Engineer: The target is a putative gram-negative pili assembly chaperone from an unclassified Cyanobium, possibly just one domain of it: MNAPLFSTSESLLGSLCHEAQALRGRGIQLAQALERCCDRSLRDRLGAESRQVLSRRRELLEVAKAWQRQGRGHSLALELLVELSSRPIPVA

The starting binder is a 116-residue nanobody, numbered sequentially along its chain: EVKLVESGGGLVQPGGSLRLSCAASGSIDNFLAIGWYRQTPGKQRDLVADIILRRYINYGDSVKGRFTISRDNTKNTVYLQMNSLKPEDTAVYYCYGDISSDNEYWGQGTQVTVSS

The predicted pose of the binder on its target:
């Protein structure tokens, strides 16, 4: 069978959830690195990346909320995306 | 307030190509989702293609492999390149965009007709 893979909301939702998990993981790494960092230049770069991570997490959350309002996709799977995108990054 | 204006529709023979344009009155980077739906008479609007979070591209099953969505940020325009057109692609094509969970915008639509 050589039919193309379906472009489904399940596949796209999986990709969004994967990114949400990766962003949370990176946020944890950045928080730990910032806690230990003494170098001003490195601290500035880590801080800039941390702000980018937070901004992207907010965008994922906004897409999930829009899809919930529109009734697009499975509501339980969208609740998972909301949880992954809003779960706090633990502090040390 | 944002306006979306479609262009590029028309009549084309089966197997032909068309490129649709959707010009936005503001920056398309502000859209969390932007893309195309189509509607035939008596049916609901179907997703054709969209760009999610400036990164993820999604296609409807019936157009995957034949249609390509793209954007040009300098012109605040989103394109739909439609190749290998079939009579079942005949529809009114609408540009749409979401800026936030509560703000969605729709264009007026452009007719695409595929007929010999």
């Amino acid at each position: 069978m050589n039919a193309p893979l379906f472009s489904t909301s399940e596949s796209l939702l999986g990709s969004l959830c994967h990114e949400a998990q990766a962003l949370r993981g990176r946020g944890i790494q950045l928080a730990q690195a910032l806690e230990r960092c003494c170098d001003r230049s490195l601290r500035d770069r880590l801080g800039a990346e941390s702000r980018q991570v937070l901004s992207r997490r907010r965008e994922l959350l906004e897409v999930a909320k829009a899809w919930q309002r529109q009734g697009r996709g499975h509501s339980l799977a969208l609740e998972l995306l909301v949880e992954l995108s809003s779960r706090p990054i633990p502090v040390a | 307030e944002v306006k979306l204006v479609e262009s590029g529709g028309g009549l084309v023979q089966p197997g032909g190509s068309l490129r649709l344009s959707c010009a936005a009155s503001g920056s398309i980077d502000n859209f969390l989702a932007i893309g195309w739906y189509r509607q035939t008479p008596g049916k609901q609007r179907d997703l054709v293609a969209d760009i999610i979070l400036r990164r993820y591209i999604n296609y409807g099953d019936s157009v995957k492999g034949r249609f390509t969505i793209s954007r040009d940020n300098t012109k605040n325009t989103v394109y739909l390149q439609m190749n290998s057109l079939k009579p079942e692609d005949t529809a009114v094509y609408y540009c749409y965009g979401d800026i936030s969970s509560d703000n969605e915008y729709w264009g007026q639509g452009t007719q695409v007709t595929v007929s010999s």

Where does it sit?

Analyst: On a largely helical surface, where the target's Leu12, Leu16, Leu60, Val63 and Trp67 lie among charged residues such as Glu19, Arg56, Glu59, Glu62 and Arg69. All structures and binding effects here are computed, not measured, and may be mistaken. Each variant is compared with the reference, the best design so far.

Engineer: Take Leu53Gln, Tyr59Arg and Tyr96Leu in the binder. Leu53, in CDR2, lies against the target's Arg56, Glu59, Leu60 and Val63, with a backbone hydrogen bond to Arg56. Neither tyrosine makes steady contact. Before I order this, does it hurt binding?

Analyst: Yes, predicted binding suffers badly, and no reliable pose emerges. A polar glutamine may suit that partly hydrophobic spot poorly, but the three mutations can't be separated.

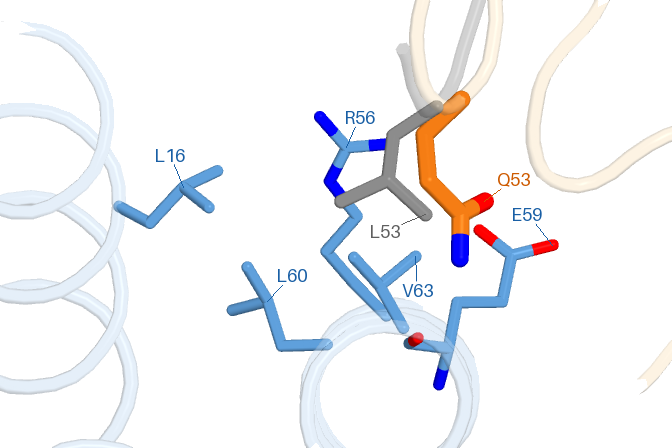
Leu53Gln overlaid on the reference pose near target Arg56, Glu59, Leu60 and Val63, with the old side chain gray, the new one orange and target residues blue. Only one of the repeated predictions is pictured each time, with dashes for its possible hydrogen bonds; the text goes by what most predictions agree on, which may be fewer bonds.

Engineer: The binder's Ile52 touches target Val63 and Trp67. Does Ile52Val retain, exceed or fall short of the reference's binding?

Analyst: It exceeds it in the prediction and becomes the reference. Valine keeps both contacts, and the binder's Ser101 now rests against target Glu62. Losing a methyl group may let the surfaces settle together.

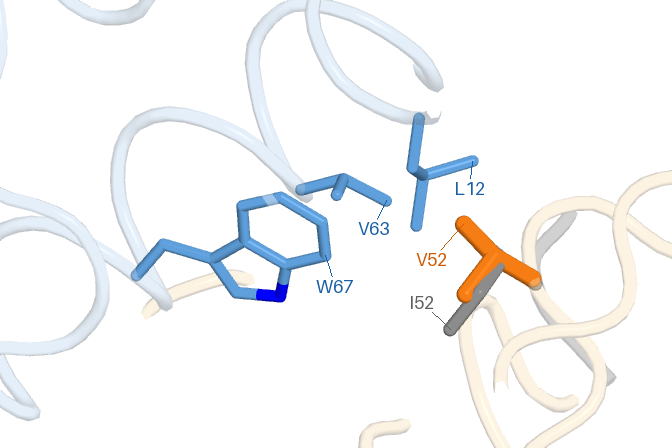
Ile52Val with target Leu12, Val63 and Trp67.

Engineer: Leu32, in CDR1, meets the target's Glu59, Glu62 and Val63. Gain, loss or no change from Leu32Phe?

Analyst: A large predicted loss, with no dependable pose. The rigid ring is probably too bulky against this helix.

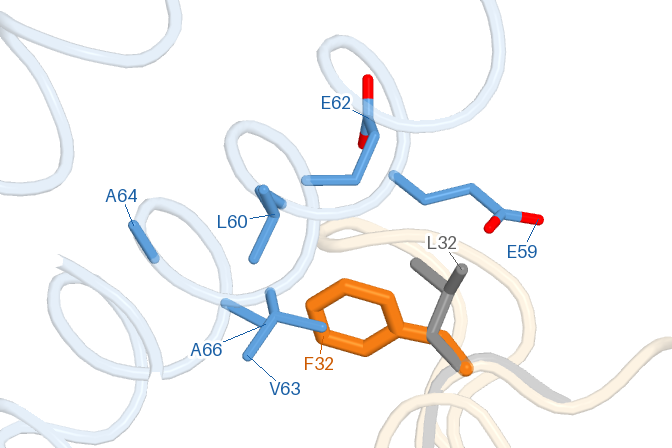
Leu32Phe overlaid on the reference pose near target Glu59, Glu62 and Val63.

Engineer: The binder's Ile57 has no steady target contact. Would Ile57Ala make it stronger or weaker?

Analyst: Weaker, as modelled. Alanine makes no steady contact either, yet the binder's Asp98 loses a hydrogen bond to target Gln70. The local contacts don't explain that.

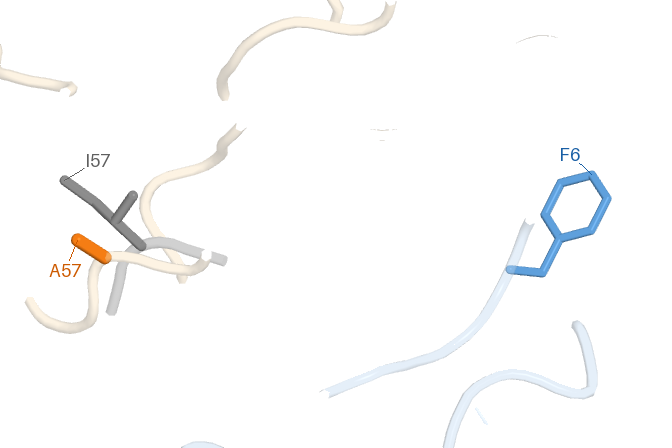
Ile57Ala with target Phe6.

Engineer: Asn58, also in CDR2, touches target Leu12. Is Asn58His expected to enhance or reduce affinity?

Analyst: It is expected to reduce it sharply. With no trustworthy pose to inspect, the cause is unclear.

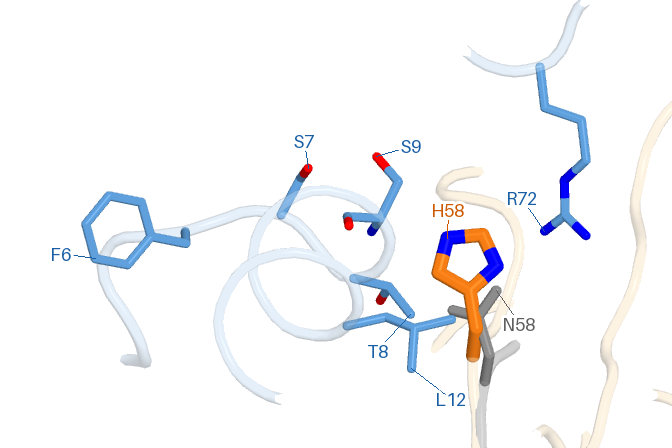
Asn58His with target Phe6, Ser7, Thr8, Ser9 and Leu12.

Engineer: Glu104, in CDR3, forms a salt bridge with target Arg69 and a hydrogen bond with Gln70. If I order Glu104Asp, does binding suffer?

Analyst: Yes, heavily, according to the prediction, and the pose becomes uncertain. Aspartate keeps the charge but is one carbon shorter, so it may not reach both partners.

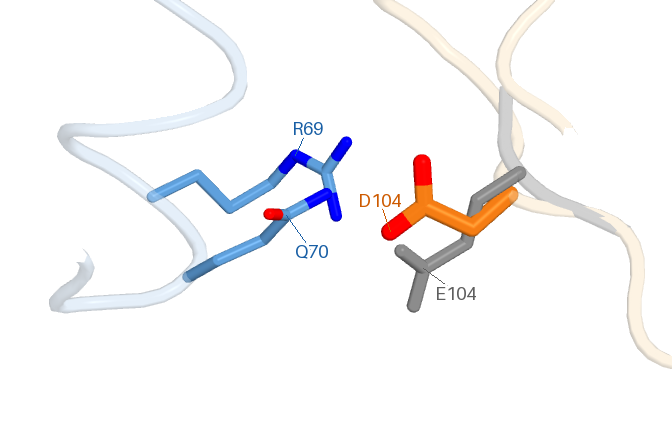
Glu104Asp overlaid on the reference pose near target Arg69 and Gln70.

Engineer: The binder's Asp50 pairs with target Arg72. Does Asp50Trp match, beat or trail the reference?

Analyst: It is predicted to trail it. Tryptophan reaches the target's Leu12 and Trp67, but the salt bridge goes, as do the binder's Asp98 bond to Gln70 and Ser101 packing against Glu62. The new hydrophobic contact apparently doesn't cover those losses.

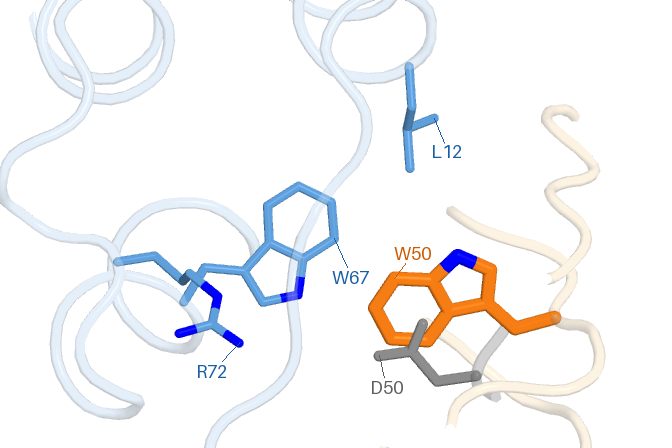
Asp50Trp with target Leu12, Trp67 and Arg72.

Engineer: Asp98, in CDR3, hydrogen-bonds to target Gln70. Gain, loss or no change from Asp98Leu?

Analyst: A large computed gain, making this the reference. Leucine sits against the target's Val63 and Ala66, while the binder's Tyr96 takes over bonding to Gln70 and its Val52 lets go of Val63. That nonpolar patch probably prefers leucine to a carboxylate, which is costly to strip of water.

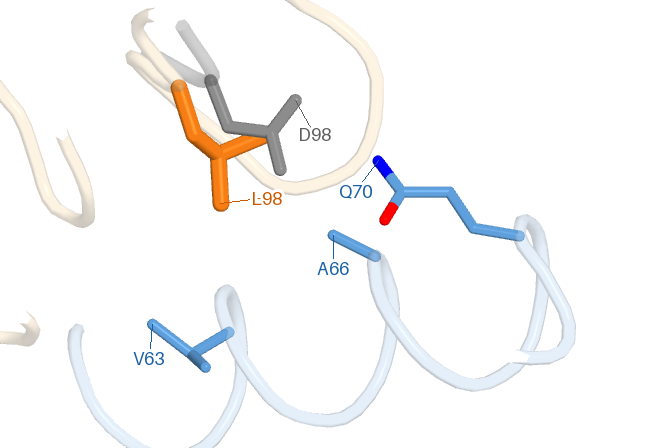
Asp98Leu with target Val63, Ala66 and Gln70.

Engineer: The binder's Arg55 makes a salt bridge with target Glu19 but lies near the like-charged Arg56. Stronger or weaker with Arg55Pro?

Analyst: Predicted weaker. Proline only grazes Arg56, and the Glu19 bridge disappears. Despite a few new contacts nearby, the binder's Arg54 also loses its bridge to Glu59, and Leu53 its packing against Arg56. Proline's constrained backbone may be distorting CDR2.

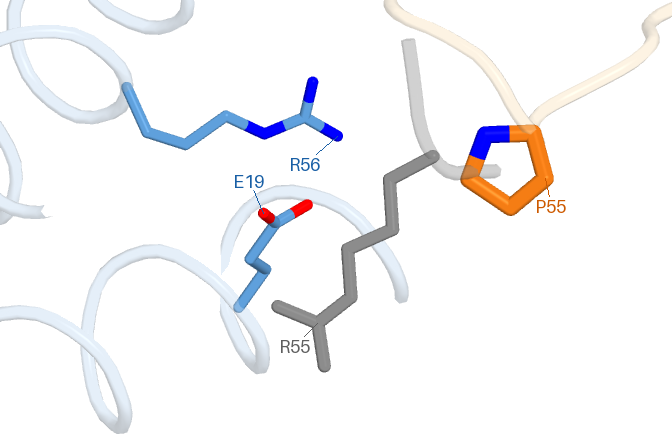
Arg55Pro with target Glu19 and Arg56.

Engineer: Back to the binder's Leu53, against target Arg56, Glu59, Leu60 and Val63. Should Leu53Tyr enhance or reduce affinity?

Analyst: A steep reduction is expected. Tyrosine touches Glu19, Glu59 and Leu60 and hydrogen-bonds to Arg56's backbone, but no longer meets Val63. The ring seems unable to sit where leucine does.

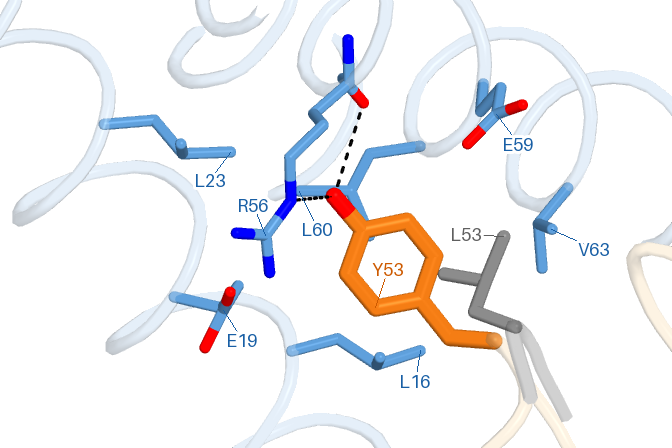
Leu53Tyr with target Glu19, Arg56, Glu59, Leu60 and Val63.

Engineer: Before I order Leu53Glu, replacing that same leucine beside target Arg56, does it hurt binding?

Analyst: Yes, the predicted damage is severe, and no convincing pose remains. Arg56 could offer a countercharge, but glutamate would also face Glu59, Leu60 and Val63, probably a hostile setting for an acid.

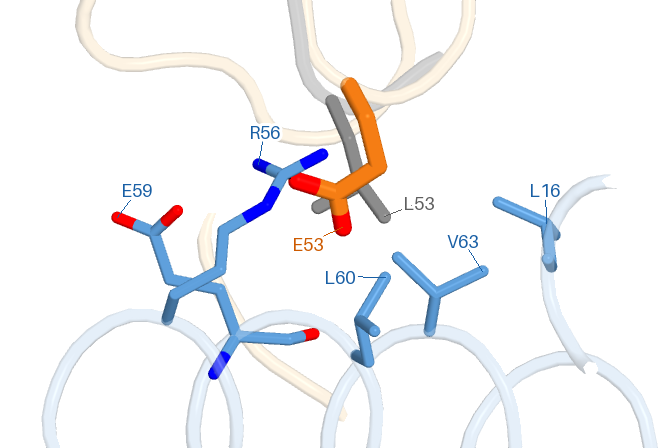
Leu53Glu overlaid on the reference pose near target Arg56, Glu59, Leu60 and Val63.

Engineer: Now Asp29Ser, Ser101Ala and Asp102Ser in the binder. Asp29 has no steady contact, and Asp102 only brushes target Arg69. Ser101 hydrogen-bonds to Glu62 and Arg69 and lies against Glu62, Lys65 and Ala66. Does this variant retain, exceed or fall short of the reference?

Analyst: It falls far short in the prediction, and the pose changes. Ser29 and Ala101 have no steady contacts, while Ser102 touches target Val63 and bonds to its backbone. Losing the CDR3 anchor at 101 could contribute, but no mutation is isolated.

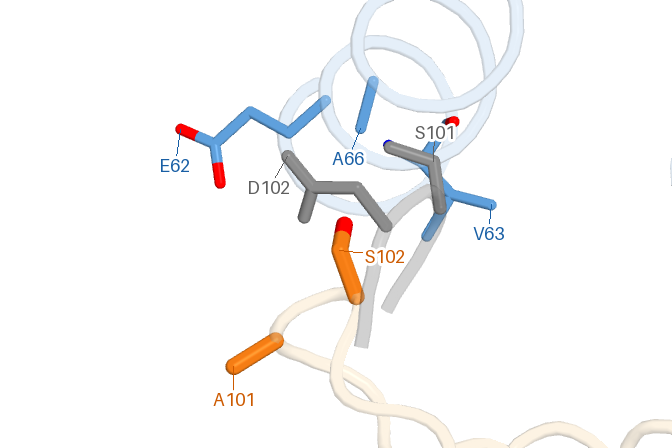
Ser101Ala and Asp102Ser, with the earlier binder overlaid on the variant's pose, near target Glu62, Val63 and Ala66.

Engineer: Gain, loss or no change from Leu53Phe, again replacing the leucine by target Leu60 and Val63?

Analyst: A large modelled loss. Phenylalanine keeps leucine's packing partners and adds Leu16, but the binder's Arg55 and Tyr56 lose their bonds to target Glu19, and Tyr56 leaves Ser15. Given the tyrosine and glutamate results, this spot seems to need leucine's shape as well as its hydrophobicity.

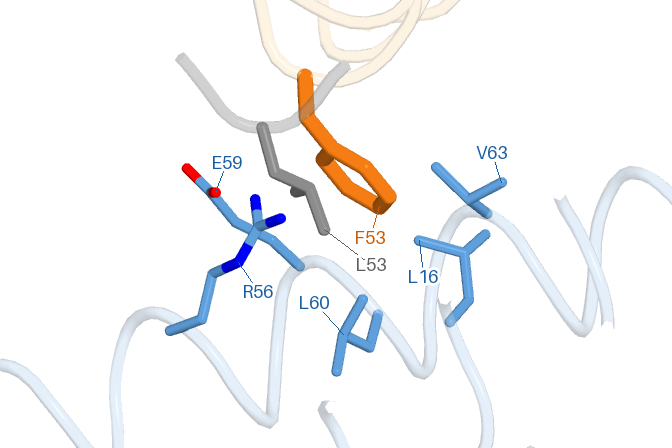
Leu53Phe with target Leu16, Arg56, Glu59, Leu60 and Val63.

Engineer: Consider Arg55Gln, Asn58Tyr and Ser101Arg. The binder's Arg55 pairs with target Glu19 near Arg56, Asn58 touches Leu12, and Ser101 holds Glu62, Lys65, Ala66 and Arg69. Stronger or weaker?

Analyst: Predicted stronger, so all three enter the reference. Gln55 hydrogen-bonds to target Arg56, replacing a repulsion. Tyr58 lies along Phe6, Ser7 and Thr8, so the earlier histidine result is unlikely to reflect size alone. Arg101 keeps the backbone bonds and forms a salt bridge with Glu62, though near Lys65.

The binder's Tyr56 and Ile57 also engage the target's N-terminal loop, with a backbone-to-backbone bond from Ile57 to Phe6, while its Tyr37 loses a bond to Arg72. The broader interface may explain the gain, but no single mutation can take credit.

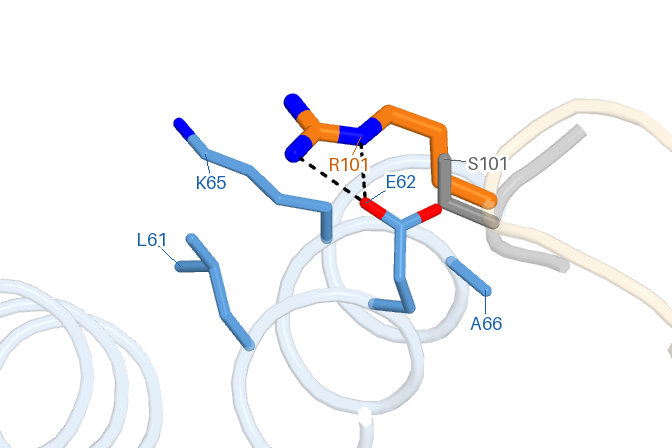
Ser101Arg with target Leu61, Glu62, Lys65 and Ala66.

Engineer: Next, Asp50Glu, Arg54Tyr and Tyr58Phe. The binder's Asp50 pairs with target Arg72, Arg54 pairs with Glu59 near Arg56, and Tyr58 covers Phe6 through Thr8. Affinity-enhancing or affinity-reducing?

Analyst: Expected to be strongly reducing, with a shifted pose. Glu50 keeps the salt bridge, Tyr54 offers Glu59 a hydrogen bond and packing, and Phe58 moves to Ser9 and Leu12. The binder's Leu47, Leu53 and Tyr56 lose packing against Arg72, Arg56 and Phe6, respectively. A looser hold on the N-terminal loop may matter, though the causes are entangled.

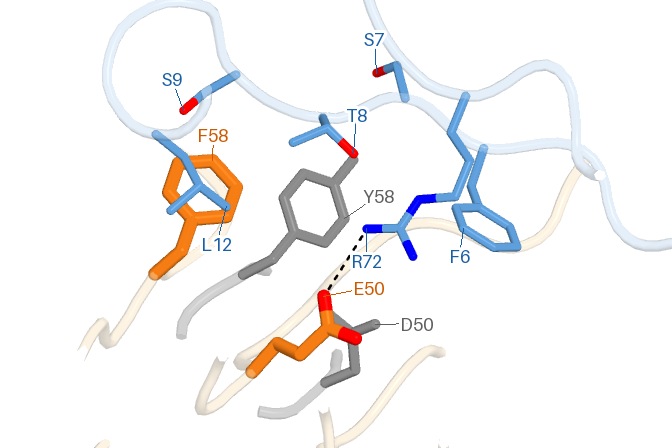
Tyr58Phe and Asp50Glu with target Phe6, Thr8, Ser9, Leu12 and Arg72.

Engineer: Arg54Pro replaces that same binder arginine, paired with target Glu59 and close to Arg56. Would I be ordering something that hurts binding?

Analyst: Yes, predicted binding drops a long way, with no credible pose. Proline removes the repulsion but also the salt bridge, and may strain the loop beside Leu53.

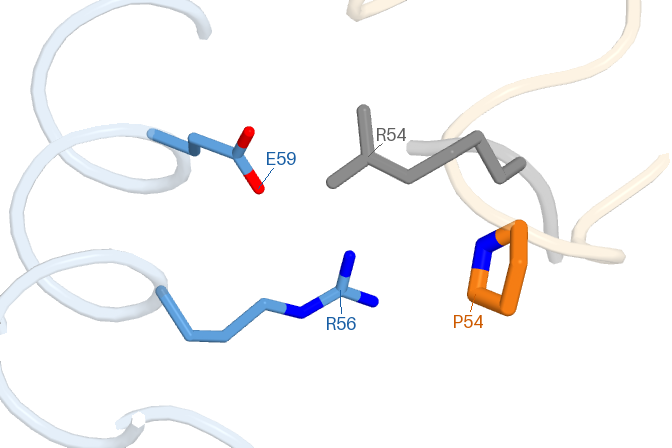
Arg54Pro overlaid on the reference pose near target Arg56 and Glu59.

Engineer: Which design comes out best overall?

Analyst: The one carrying Ile52Val, Arg55Gln, Asn58Tyr, Asp98Leu and Ser101Arg, predicted to bind far better than the start, with a confidently modelled interface: EVKLVESGGGLVQPGGSLRLSCAASGSIDNFLAIGWYRQTPGKQRDLVADIVLRQYIYYGDSVKGRFTISRDNTKNTVYLQMNSLKPEDTAVYYCYGLISRDNEYWGQGTQVTVSS

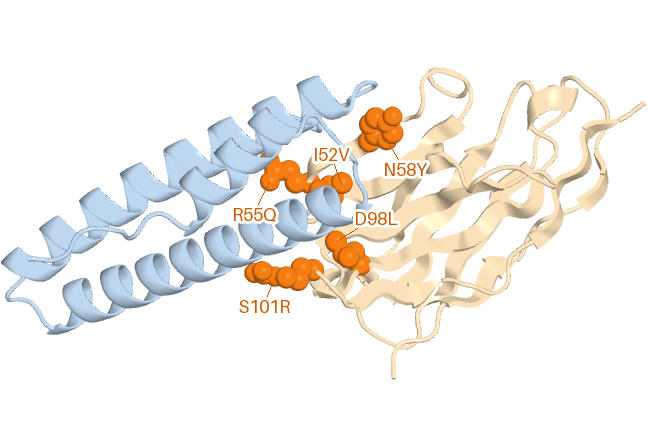
The whole final complex, with the target pale blue, the binder pale orange and side chains that differ from the start as orange spheres.

Engineer: So what does this target want from a binder?

Analyst: The predictions favor aliphatic side chains at the center: binder Leu32 and Leu53 around target Val63, Val52 against Trp67, and Leu98 against Ala66. Around them they favor matched charges, with binder Asp50 facing Arg72, Arg54 facing Glu59, and the full reach of Glu104 to Arg69 and Gln70.

Gln55, Tyr58 and Arg101 are favored as a set. In that design, binder Tyr56 spans target Leu12, Ser15, Leu16 and Glu19, and the backbone at 57 and 59 bonds to the N-terminal loop.

The predictions argue against aromatic rings at 32 or 53, an acid at 53, proline at 54 or 55, tryptophan at 50, histidine at 58, and shortening Ile57 or Glu104. An added contact is a poor trade when it disrupts its neighbors' bonds.